Design review: a nanobody against a homeodomain-like protein from Gigaspora

The target is a homeodomain-like protein from the fungus Gigaspora, and the sequence shown may be one domain of it. The binder is a nanobody, a single antibody domain that usually grips its target through three loops, CDR1, CDR2 and CDR3. Every structure here is a computed model, and every outcome is a predicted ranking, not a measured affinity. Whether any of these designs really binds is unknown.

Target sequence: MSTNSQNVKGPWSSDEDSLLLNSLEEILQSAQQNKKSPQISWTAVARKVQTRSSKQCRERYINHLDCTIKKGPLTEEEQNLIRRLLRKTTSYASIASKLPGRTPLQVKNFIYREKSKESERIKSQMSISNIVNSINR

Starting nanobody: QVQLVETGGGLVQAGGSLRLSCATSGFRLRLNGLGWYRQAPGKERELVASISLLRPPEYADSVKGRFTISRDNAKNTISLEMNSLKPDDTAVYYCNIKDPMRGGRENWGQGTQVTVSS

A model of the two together, with the target as the first chain:
């Protein structure tokens, strides 16, 4: 019987999510039975999922399957808080810890969007300046 | 059959303390997203505190430092210790469990009233 160890790209299926979550439950149940602190082997999780790497499995859980994650766009209050915290730290994890239900990835994506908007604004201003200079000569 | 029953609400003076408890059955607390929410009259329900598998407890700014969420997997209970209570904390408090194996399906208790008098 062949095993599928090849990493799949694209959206996660419900079957893949179920395999991931069931593998986590088995790990947690085993750790409880052995009276050990739960240590999650993402390699063991990936072996159960078969279609995704250990890194993909961890990222899928942390960013999407953890049910305490707020879905949807950052509120204006959250955005303003991120802007204020950026004056004190550049750690996405530290910033996210001040935003209940938000992940470092959500914070990172917002910050990158802000940088992209500023970069496009600067390029637009430079383009207008070049047009004005051209017209004046 | 799954059930969530909140207890521990009541009337308390400002500066006082209460401990809310949520008895659960039919859930595996460790994997689920666990939380306490509250709803004041005329307001939308808001997250107060939550915990999950990999993230430490998280709190709304308005309660941070005063409230502590905890779980006891052996007793299937979720608790909220509330200290330094303010009139603004007056609300119905709800226990919530999100089941990742059912797409994050939320399960709610009936709620318990907390009233903080000045």
């Amino acid at each position: 019987m062949s095993t599928n160890s090849q990493n799949v790209k694209g959206p996660w299926s419900s079957d893949e999510d179920s395999l991931l979550l069931n593998s986590l439950e088995e790990i947690l149940q085993s750790a409880q039975q052995n009276k050990k602190s739960p240590q999650i082997s993402w390699t063991a999780v990936a072996r159960k999922v078969q279609t995704r790497s250990s890194k993909q499995c961890r990222e899928r859980y942390i960013n999407h399957l953890d049910c305490t994650i707020k879905k949807g766009p950052l509120t204006e209050e959250e955005q303003n808080l991120i802007r204020r915290l950026l004056r004190k730290t550049t750690s996405y994890a530290s910033i996210a810890s001040k935003l209940p239900g938000r992940t470092p990835l959500q914070v990172k994506n917002f910050i990158y969007r802000e940088k992209s908007k500023e970069s496009e604004r600067i390029k637009s201003q430079m383009s207008i300046s070049n047009i004005v200079n051209s017209i004046n000569r | 059959q799954v059930q969530l029953v909140e207890t521990g609400g009541g009337l308390v003076q400002a500066g006082g303390s209460l401990r809310l408890s949520c008895a659960t059955s039919g859930f595996r607390l460790r994997l689920n997203g666990l939380g306490w929410y509250r709803q004041a009259p005329g307001k939308e329900r808001e997250l107060v505190a939550s915990i999950s598998l990999l993230r430490p407890p998280e709190y709304a700014d308005s309660v941070k430092g005063r409230f502590t969420i905890s779980r006891d997997n052996a007793k299937n209970t979720i608790s909220l210790e509330m200290n330094s209570l303010k009139p603004d904390d007056t609300a119905v408090y709800y226990c919530n469990i999100k089941d990742p194996m059912r797409g994050g399906r939320e399960n709610w208790g009936q709620g318990t009233q907390v009233t903080v008098s000045s």

Residues are numbered sequentially along each chain, not by an antibody scheme.

In its modelled pose, the starting design laid all three loops across helices and loops of the target. In CDR1, binder R28 formed a salt bridge with target E25, R30 lay against target L28 and Q32 with a hydrogen bond to Q32, and L31 met target L24. In CDR2, binder L53 and L54 sat among target I40 and Y61, with L28 also beside L53 and W42 beside L54. Nearby, S52 and R55 reached target D66 and T68, while E58 lay against target P100 and hydrogen-bonded to the backbone of G101. In CDR3, binder K98, P100 and M101 covered a patch made of target L21, N22 and C67.

The first mutant carried R55K in CDR2 and D99E in CDR3. It was a poorer predicted binder than the starting design, which remained the running best. Binder R55 had paired with target D66 and hydrogen-bonded to T68, both to its side chain and to its backbone; D99 had only grazed target C67. Neither new side chain was placed reliably by the model. Both replacements preserved charge, but lysine has fewer hydrogen-bonding groups than arginine, which may have cost part of the D66 and T68 network.

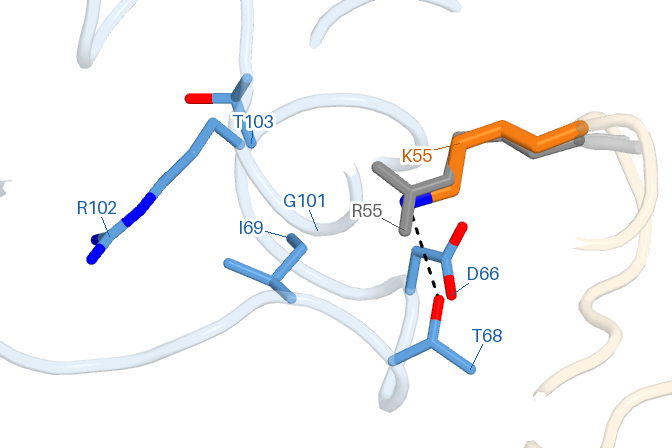
The R55K replacement near target D66, T68, I69, G101, R102 and T103, with the old side chain gray, the new one orange and the target's residues blue. Throughout, dashed lines are the polar contacts of just the one model drawn; some don't hold up in repeat predictions, and the text doesn't count them.

The next mutant combined R30L in CDR1 with L53N and L54Y in CDR2. It was predicted to bind far more weakly, so none of the three was kept. R30 had given a hydrogen bond to target Q32, and the two leucines had filled the nonpolar area around target L28, I40, W42 and Y61. The new side chains had no dependable positions in the model. A likely contributor is that polar asparagine suits nonpolar surroundings less well than leucine, though the three effects cannot be separated.

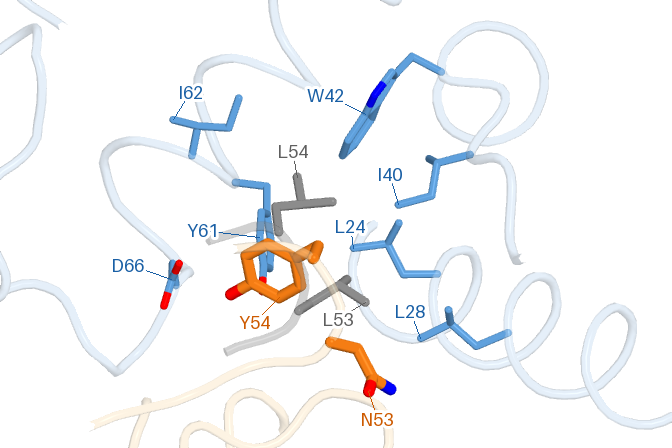
L53N and L54Y, with the variant laid onto the earlier design's pose, near target L24, L28, I40, W42, Y61, I62 and D66.

L31V and L54W came next, in CDR1 and CDR2. This mutant ranked lower, and the starting design stayed the running best. V31 gained contacts with target L21 and E25, including a hydrogen bond from its own backbone to E25. W54 kept target Y61, added I62 and a hydrogen bond to D66, but gave up I40 and W42. Elsewhere, the salt bridge to E25 passed from binder R28 to R30, and M101 lost target N22. The lost nonpolar contacts at position 54 may have outweighed the gains.

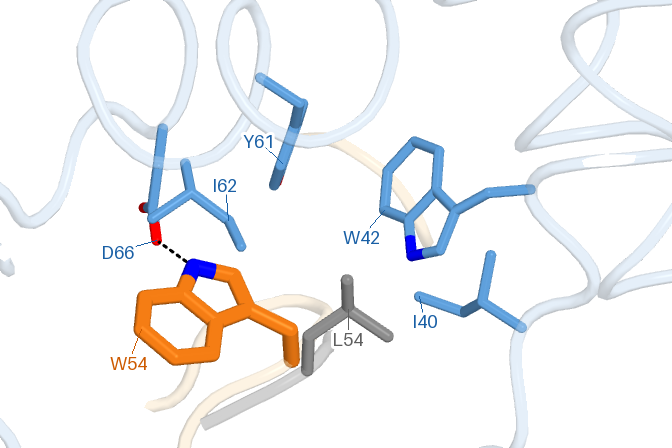
The L54W replacement near target I40, W42, Y61, I62 and D66.

Another mutant put isoleucine at two sites, G33I in CDR1 and K98I in CDR3. The prediction was much weaker binding, and both replacements were dropped. G33 had only brushed target C67 and T68, whereas K98 had rested against C67. The model settled on no clear position for either isoleucine, so the contacts do not explain the size of the drop. Added bulk at the glycine is one possible cause.

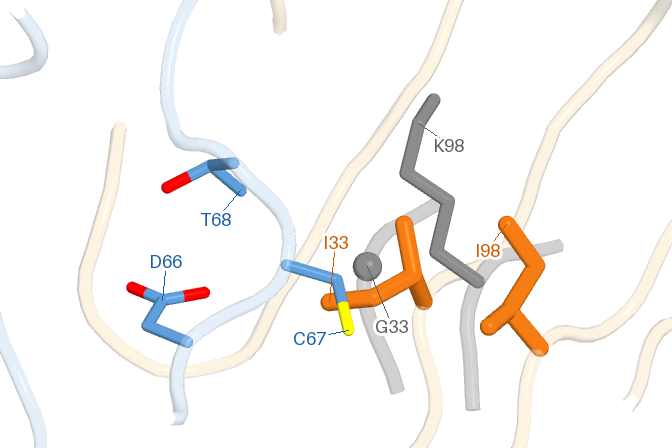
G33I and K98I near target D66, C67 and T68.

S50N in CDR2 was then paired with M101F in CDR3. This mutant was predicted to bind more tightly and became the new running best, carrying both replacements forward. N50 made fuller contact with target T68 than serine had. F101 covered the same target residues as methionine, L21 and N22. Around them, binder R30 gained a salt bridge with target E25 and contact with Q29, and L31 reached E25, while R30 lost its packing against Q32 and L54 lost I40. The new salt bridge may have helped, but neither replacement can be credited alone.

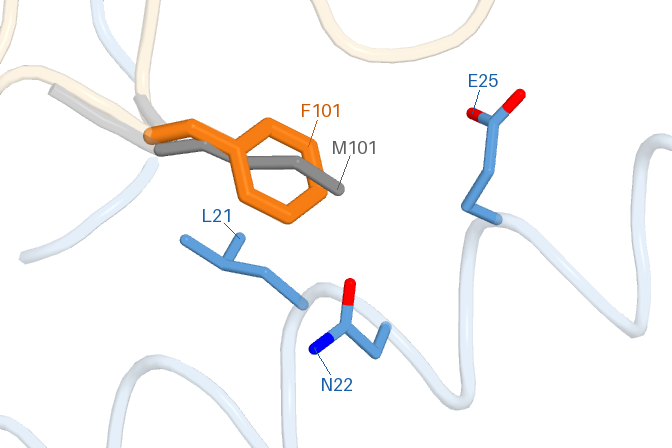
The M101F replacement near target L21, N22 and E25.

On that background, the next mutant held F101G and G104W, both in CDR3. It was predicted to weaken binding greatly, and the running best was unchanged. F101 had covered target L21 and N22; G101 left only a faint contact with L21 and L65. W104 met target L65, D66, C67 and K71, where glycine had only grazed C67. Binder R55 also lost its hydrogen bond to T68. Glycine has no side chain to replace the phenylalanine's nonpolar surface, which probably mattered, and the tryptophan's new contacts did not make up the difference.

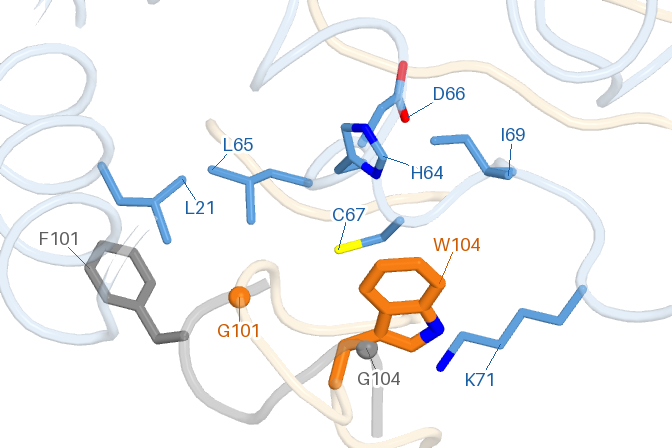
F101G and G104W near target L21, H64, L65, D66, C67, I69 and K71.

R28S in CDR1 and S52G in CDR2 were made together. The pair gave a better predicted binder, and both entered the running best. S28 held target E25 through a hydrogen bond where arginine had used a salt bridge. G52 gave up the hydrogen bond to target D66 and kept only slight contact with T68. These changes look like losses, so the contacts do not explain the gain. Binder R30 still supplied a positive charge to E25, which may have made R28 less necessary.

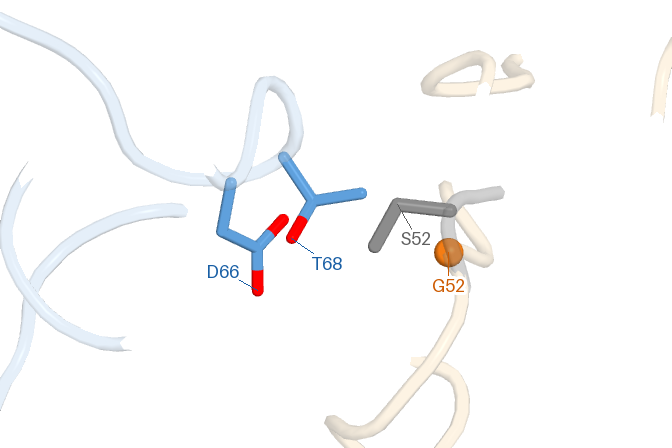
The S52G replacement near target D66 and T68.

The following mutant combined E58N in CDR2 with G104S in CDR3. It ranked far lower, and neither replacement was retained. E58 had hydrogen-bonded to the backbone of target G101; N58 lay against target P100 instead. S104 found no lasting contact, where glycine had lightly touched C67. Binder S28 lost its hydrogen bond to E25, while L54 gained contact with W42. The lost hydrogen bonds may have contributed, but they seem a thin explanation for so large a fall.

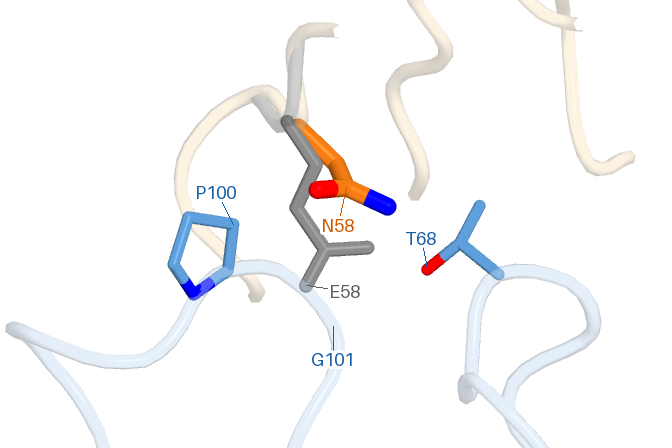
The E58N replacement, with the old binder laid onto the new pose, near target T68, P100 and G101.

L29I and N32A, both in CDR1, were joined by E58R in CDR2. This mutant was predicted to bind more tightly, and all three replacements were carried into the new running best. Binder residues 29 and 32 had no steady target contact before or after. R58 gave up the hydrogen bond to the backbone of target G101 and lay along K70 and P100, despite sharing a positive charge with K70. Binder R55 gained hydrogen bonds to the backbones of target I62 and R102. Those bonds may account for part of the gain, but the mutant does not show which replacement was responsible.

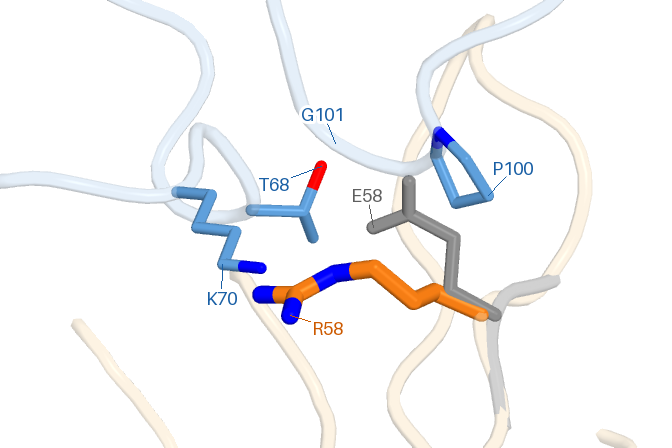
The E58R replacement, with the old binder laid onto the new pose, near target T68, K70, P100 and G101.

R30H, R58Y and K98Y came next, one in each CDR. The mutant was predicted to bind more weakly, leaving the running best in place. H30 kept contact with target E25, L28 and Q29 and hydrogen-bonded to E25 and Q32, but the salt bridge to E25 was gone. Y58 kept target P100 and lost K70, while Y98 still met C67. Binder F101 gained L65 and C67, whereas N50 lost T68 and R55 lost the backbone of I62. Histidine's weaker positive charge may explain the missing salt bridge.

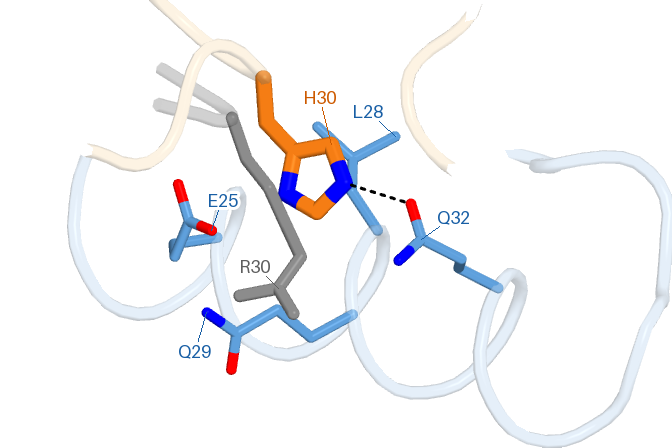
The R30H replacement near target E25, L28, Q29 and Q32.

L31K in CDR1 was combined with L54I in CDR2. Binding was predicted to be far weaker, and the running best did not change. L31 had covered target L21, L24, E25 and L28. K31 exchanged most of that nonpolar contact for a salt bridge with E25 and a hydrogen bond to N22. I54 actually widened its contacts, adding target L24 and W42 to Y61. A charged side chain among leucines probably costs more than its new salt bridge returns, though L54I may have contributed.

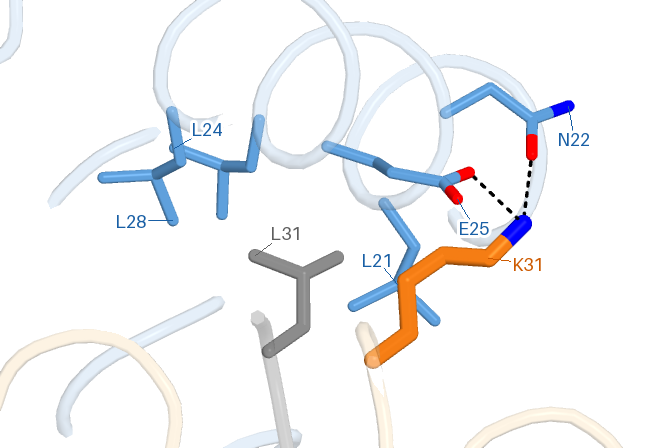
The L31K replacement near target L21, N22, L24, E25 and L28.

The same two positions changed again as L31S and L54D. This mutant also ranked far lower, and both leucines stayed. L31 had spanned target L21, L24, E25 and L28, and L54 had rested on Y61. The model could not fix where the serine or aspartate went. Both are more polar than leucine, so lost nonpolar contact is a reasonable inference, with no way to divide it between the two sites.

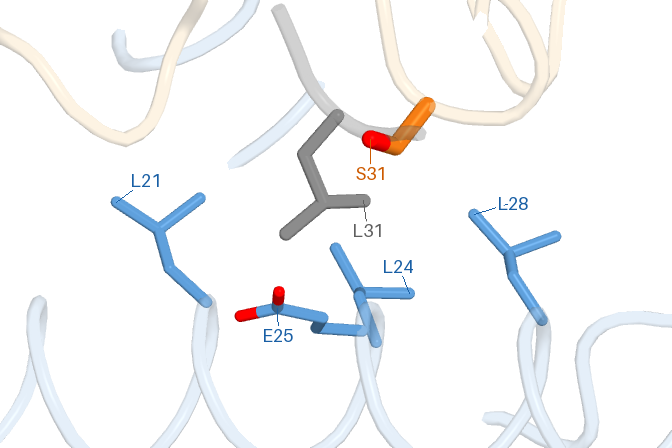
The L31S replacement near target L21, L24, E25 and L28.

Another mutant brought together R30I in CDR1 and K98R and F101V in CDR3. It was a poorer predicted binder, and nothing was carried forward. I30 kept target L28 and Q29 but lost the salt bridge with E25 and the hydrogen bond to Q32. R98 held C67 just as lysine had. V101 left only light contact with target L21, N22 and E25. Isoleucine has no charge to offer E25, and valine is smaller than phenylalanine; either could have contributed.

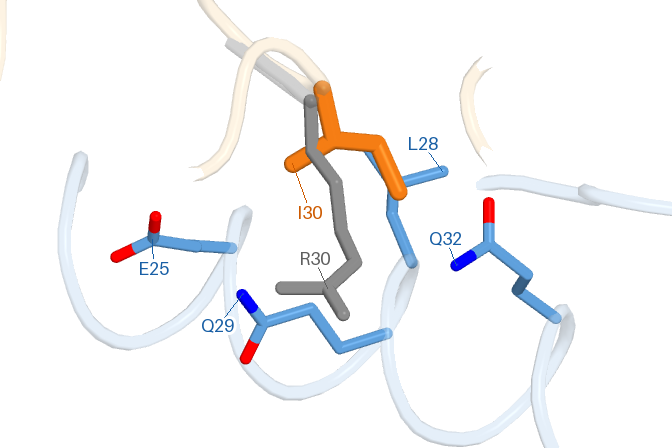
The R30I replacement near target E25, L28, Q29 and Q32.

G33K in CDR1 was paired with G104F in CDR3. The mutant was predicted to weaken binding, so both glycines remained. K33 made fuller contact with target C67 and T68, and F104 reached L65 and C67. Meanwhile, binder N50 lost T68 and R55 lost its hydrogen bond to the backbone of I62. The larger side chains may have disturbed these neighbors, at a cost greater than their own new contacts repaid.

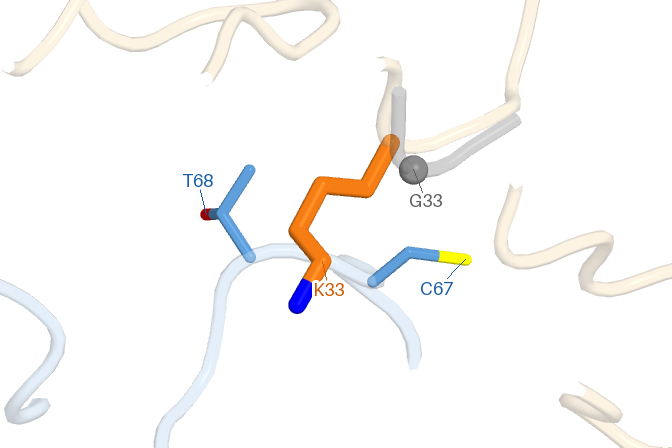
The G33K replacement near target C67 and T68.

Three neighboring CDR2 residues changed together in I51L, L53I and L54R. This mutant ranked lower, and the running best stood. L51 touched target T68 as slightly as isoleucine had. I53 kept target L28 and Y61 but lost I40, and R54 moved from Y61 to I62. Arginine's charge is poorly matched to these largely nonpolar surroundings, which may be part of the reason.

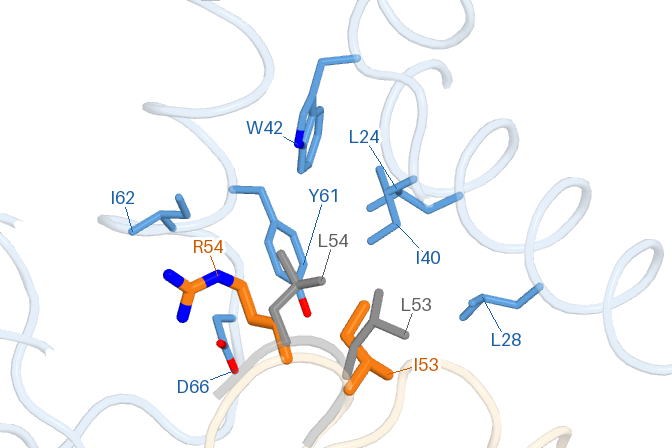
L53I and L54R near target L24, L28, I40, W42, Y61, I62 and D66.

G33T in CDR1 and K98R in CDR3 formed the next mutant. Its predicted binding was weaker, and neither replacement was kept. T33 rested on target C67 and T68 and hydrogen-bonded to the T68 backbone, while R98 kept C67 and added a hydrogen bond to its backbone. The one listed loss was binder N50's contact with T68. On contacts alone this mutant looks improved, so they do not explain the result.

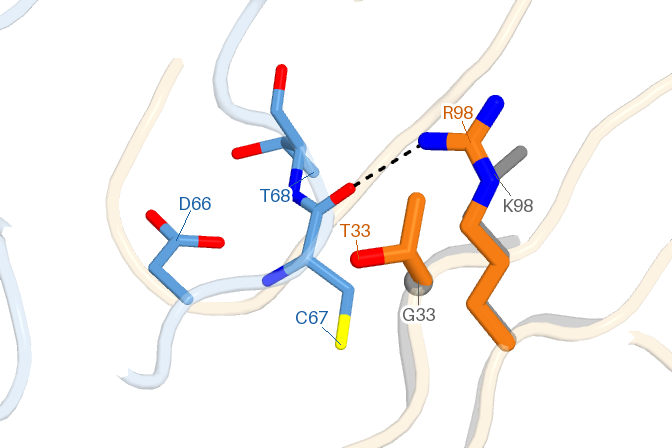
G33T and K98R near target D66, C67 and T68.

N50H in CDR2 was combined with P100S and F101H in CDR3. The mutant was predicted to bind far more weakly, and the running best was unchanged. H50 still met target T68. S100 had only faint contact with target L21, L65 and C67, where proline had sat firmly on L21 and C67. H101 kept L21 but lost N22. Serine and histidine are both more polar than the residues they replaced, which probably weakened the nonpolar CDR3 contact.

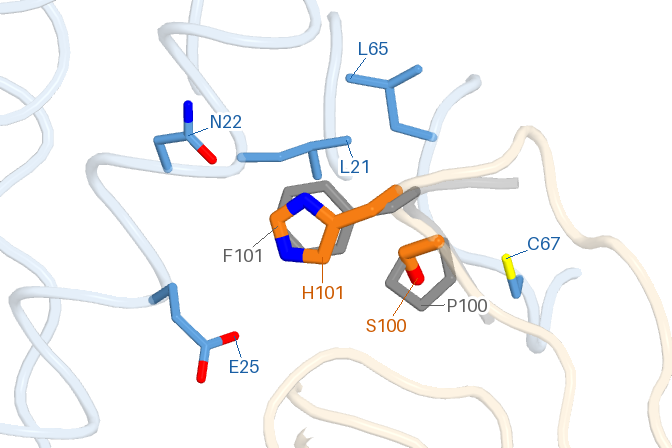
P100S and F101H near target L21, N22, E25, L65 and C67.

The best design overall was therefore the mutant that added L29I, N32A and E58R to the earlier gains. It differs from the start by R28S, L29I, N32A, S50N, S52G, E58R and M101F, and it ranked far higher in the predictions.

Final nanobody: QVQLVETGGGLVQAGGSLRLSCATSGFSIRLAGLGWYRQAPGKERELVANIGLLRPPRYADSVKGRFTISRDNAKNTISLEMNSLKPDDTAVYYCNIKDPFRGGRENWGQGTQVTVSS

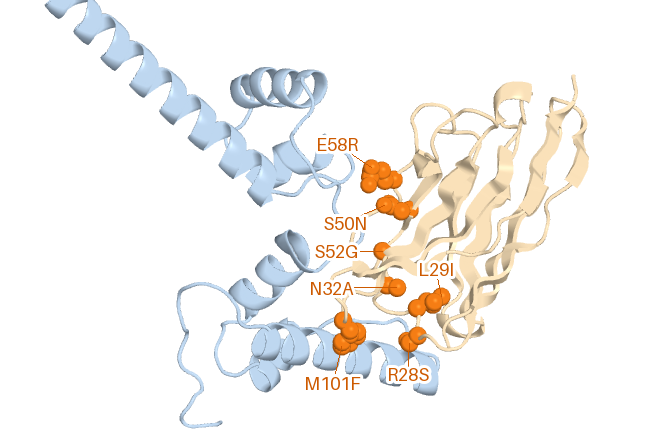
The whole final complex, with the target pale blue, the binder pale orange and the side chains that differ from the start shown as orange spheres.

What the predictions favor for this target is a nonpolar core bordered by well-placed charge. Binder L31, L53 and L54 supply the core against target L21, L24, L28, I40 and Y61. Leucine outranked every alternative at these three positions, including other nonpolar residues, although each alternative arrived with company. Binder P100 and F101 extend the nonpolar contact over target L21, C67 and N22. At position 101, a large aromatic side chain is the best supported choice: glycine, valine and histidine all appeared in weaker mutants, and phenylalanine arrived in a stronger one.

At the border, arginine is favored at binder position 30, facing target E25 and Q32, and at position 55, facing target D66 and nearby backbone. Leucine, histidine and isoleucine at 30, and lysine at 55, all came in lower-ranked mutants. Lysine at 98, against target C67, also outlasted isoleucine, tyrosine and arginine. Serine at 28, asparagine at 50, glycine at 52 and arginine at 58 belong to the best design, but none was shown to help by itself.

The predictions advise against polar or charged replacements in the leucine core, and against filling the glycines at 33 and 104, where every larger side chain tried came with a lower rank. They also warn against counting contacts as proof, since several mutants gained some and still ranked lower. Because every mutant changed at least two residues, single replacements at 30, 31, 54 and 101 would be the clearest next test of these lessons.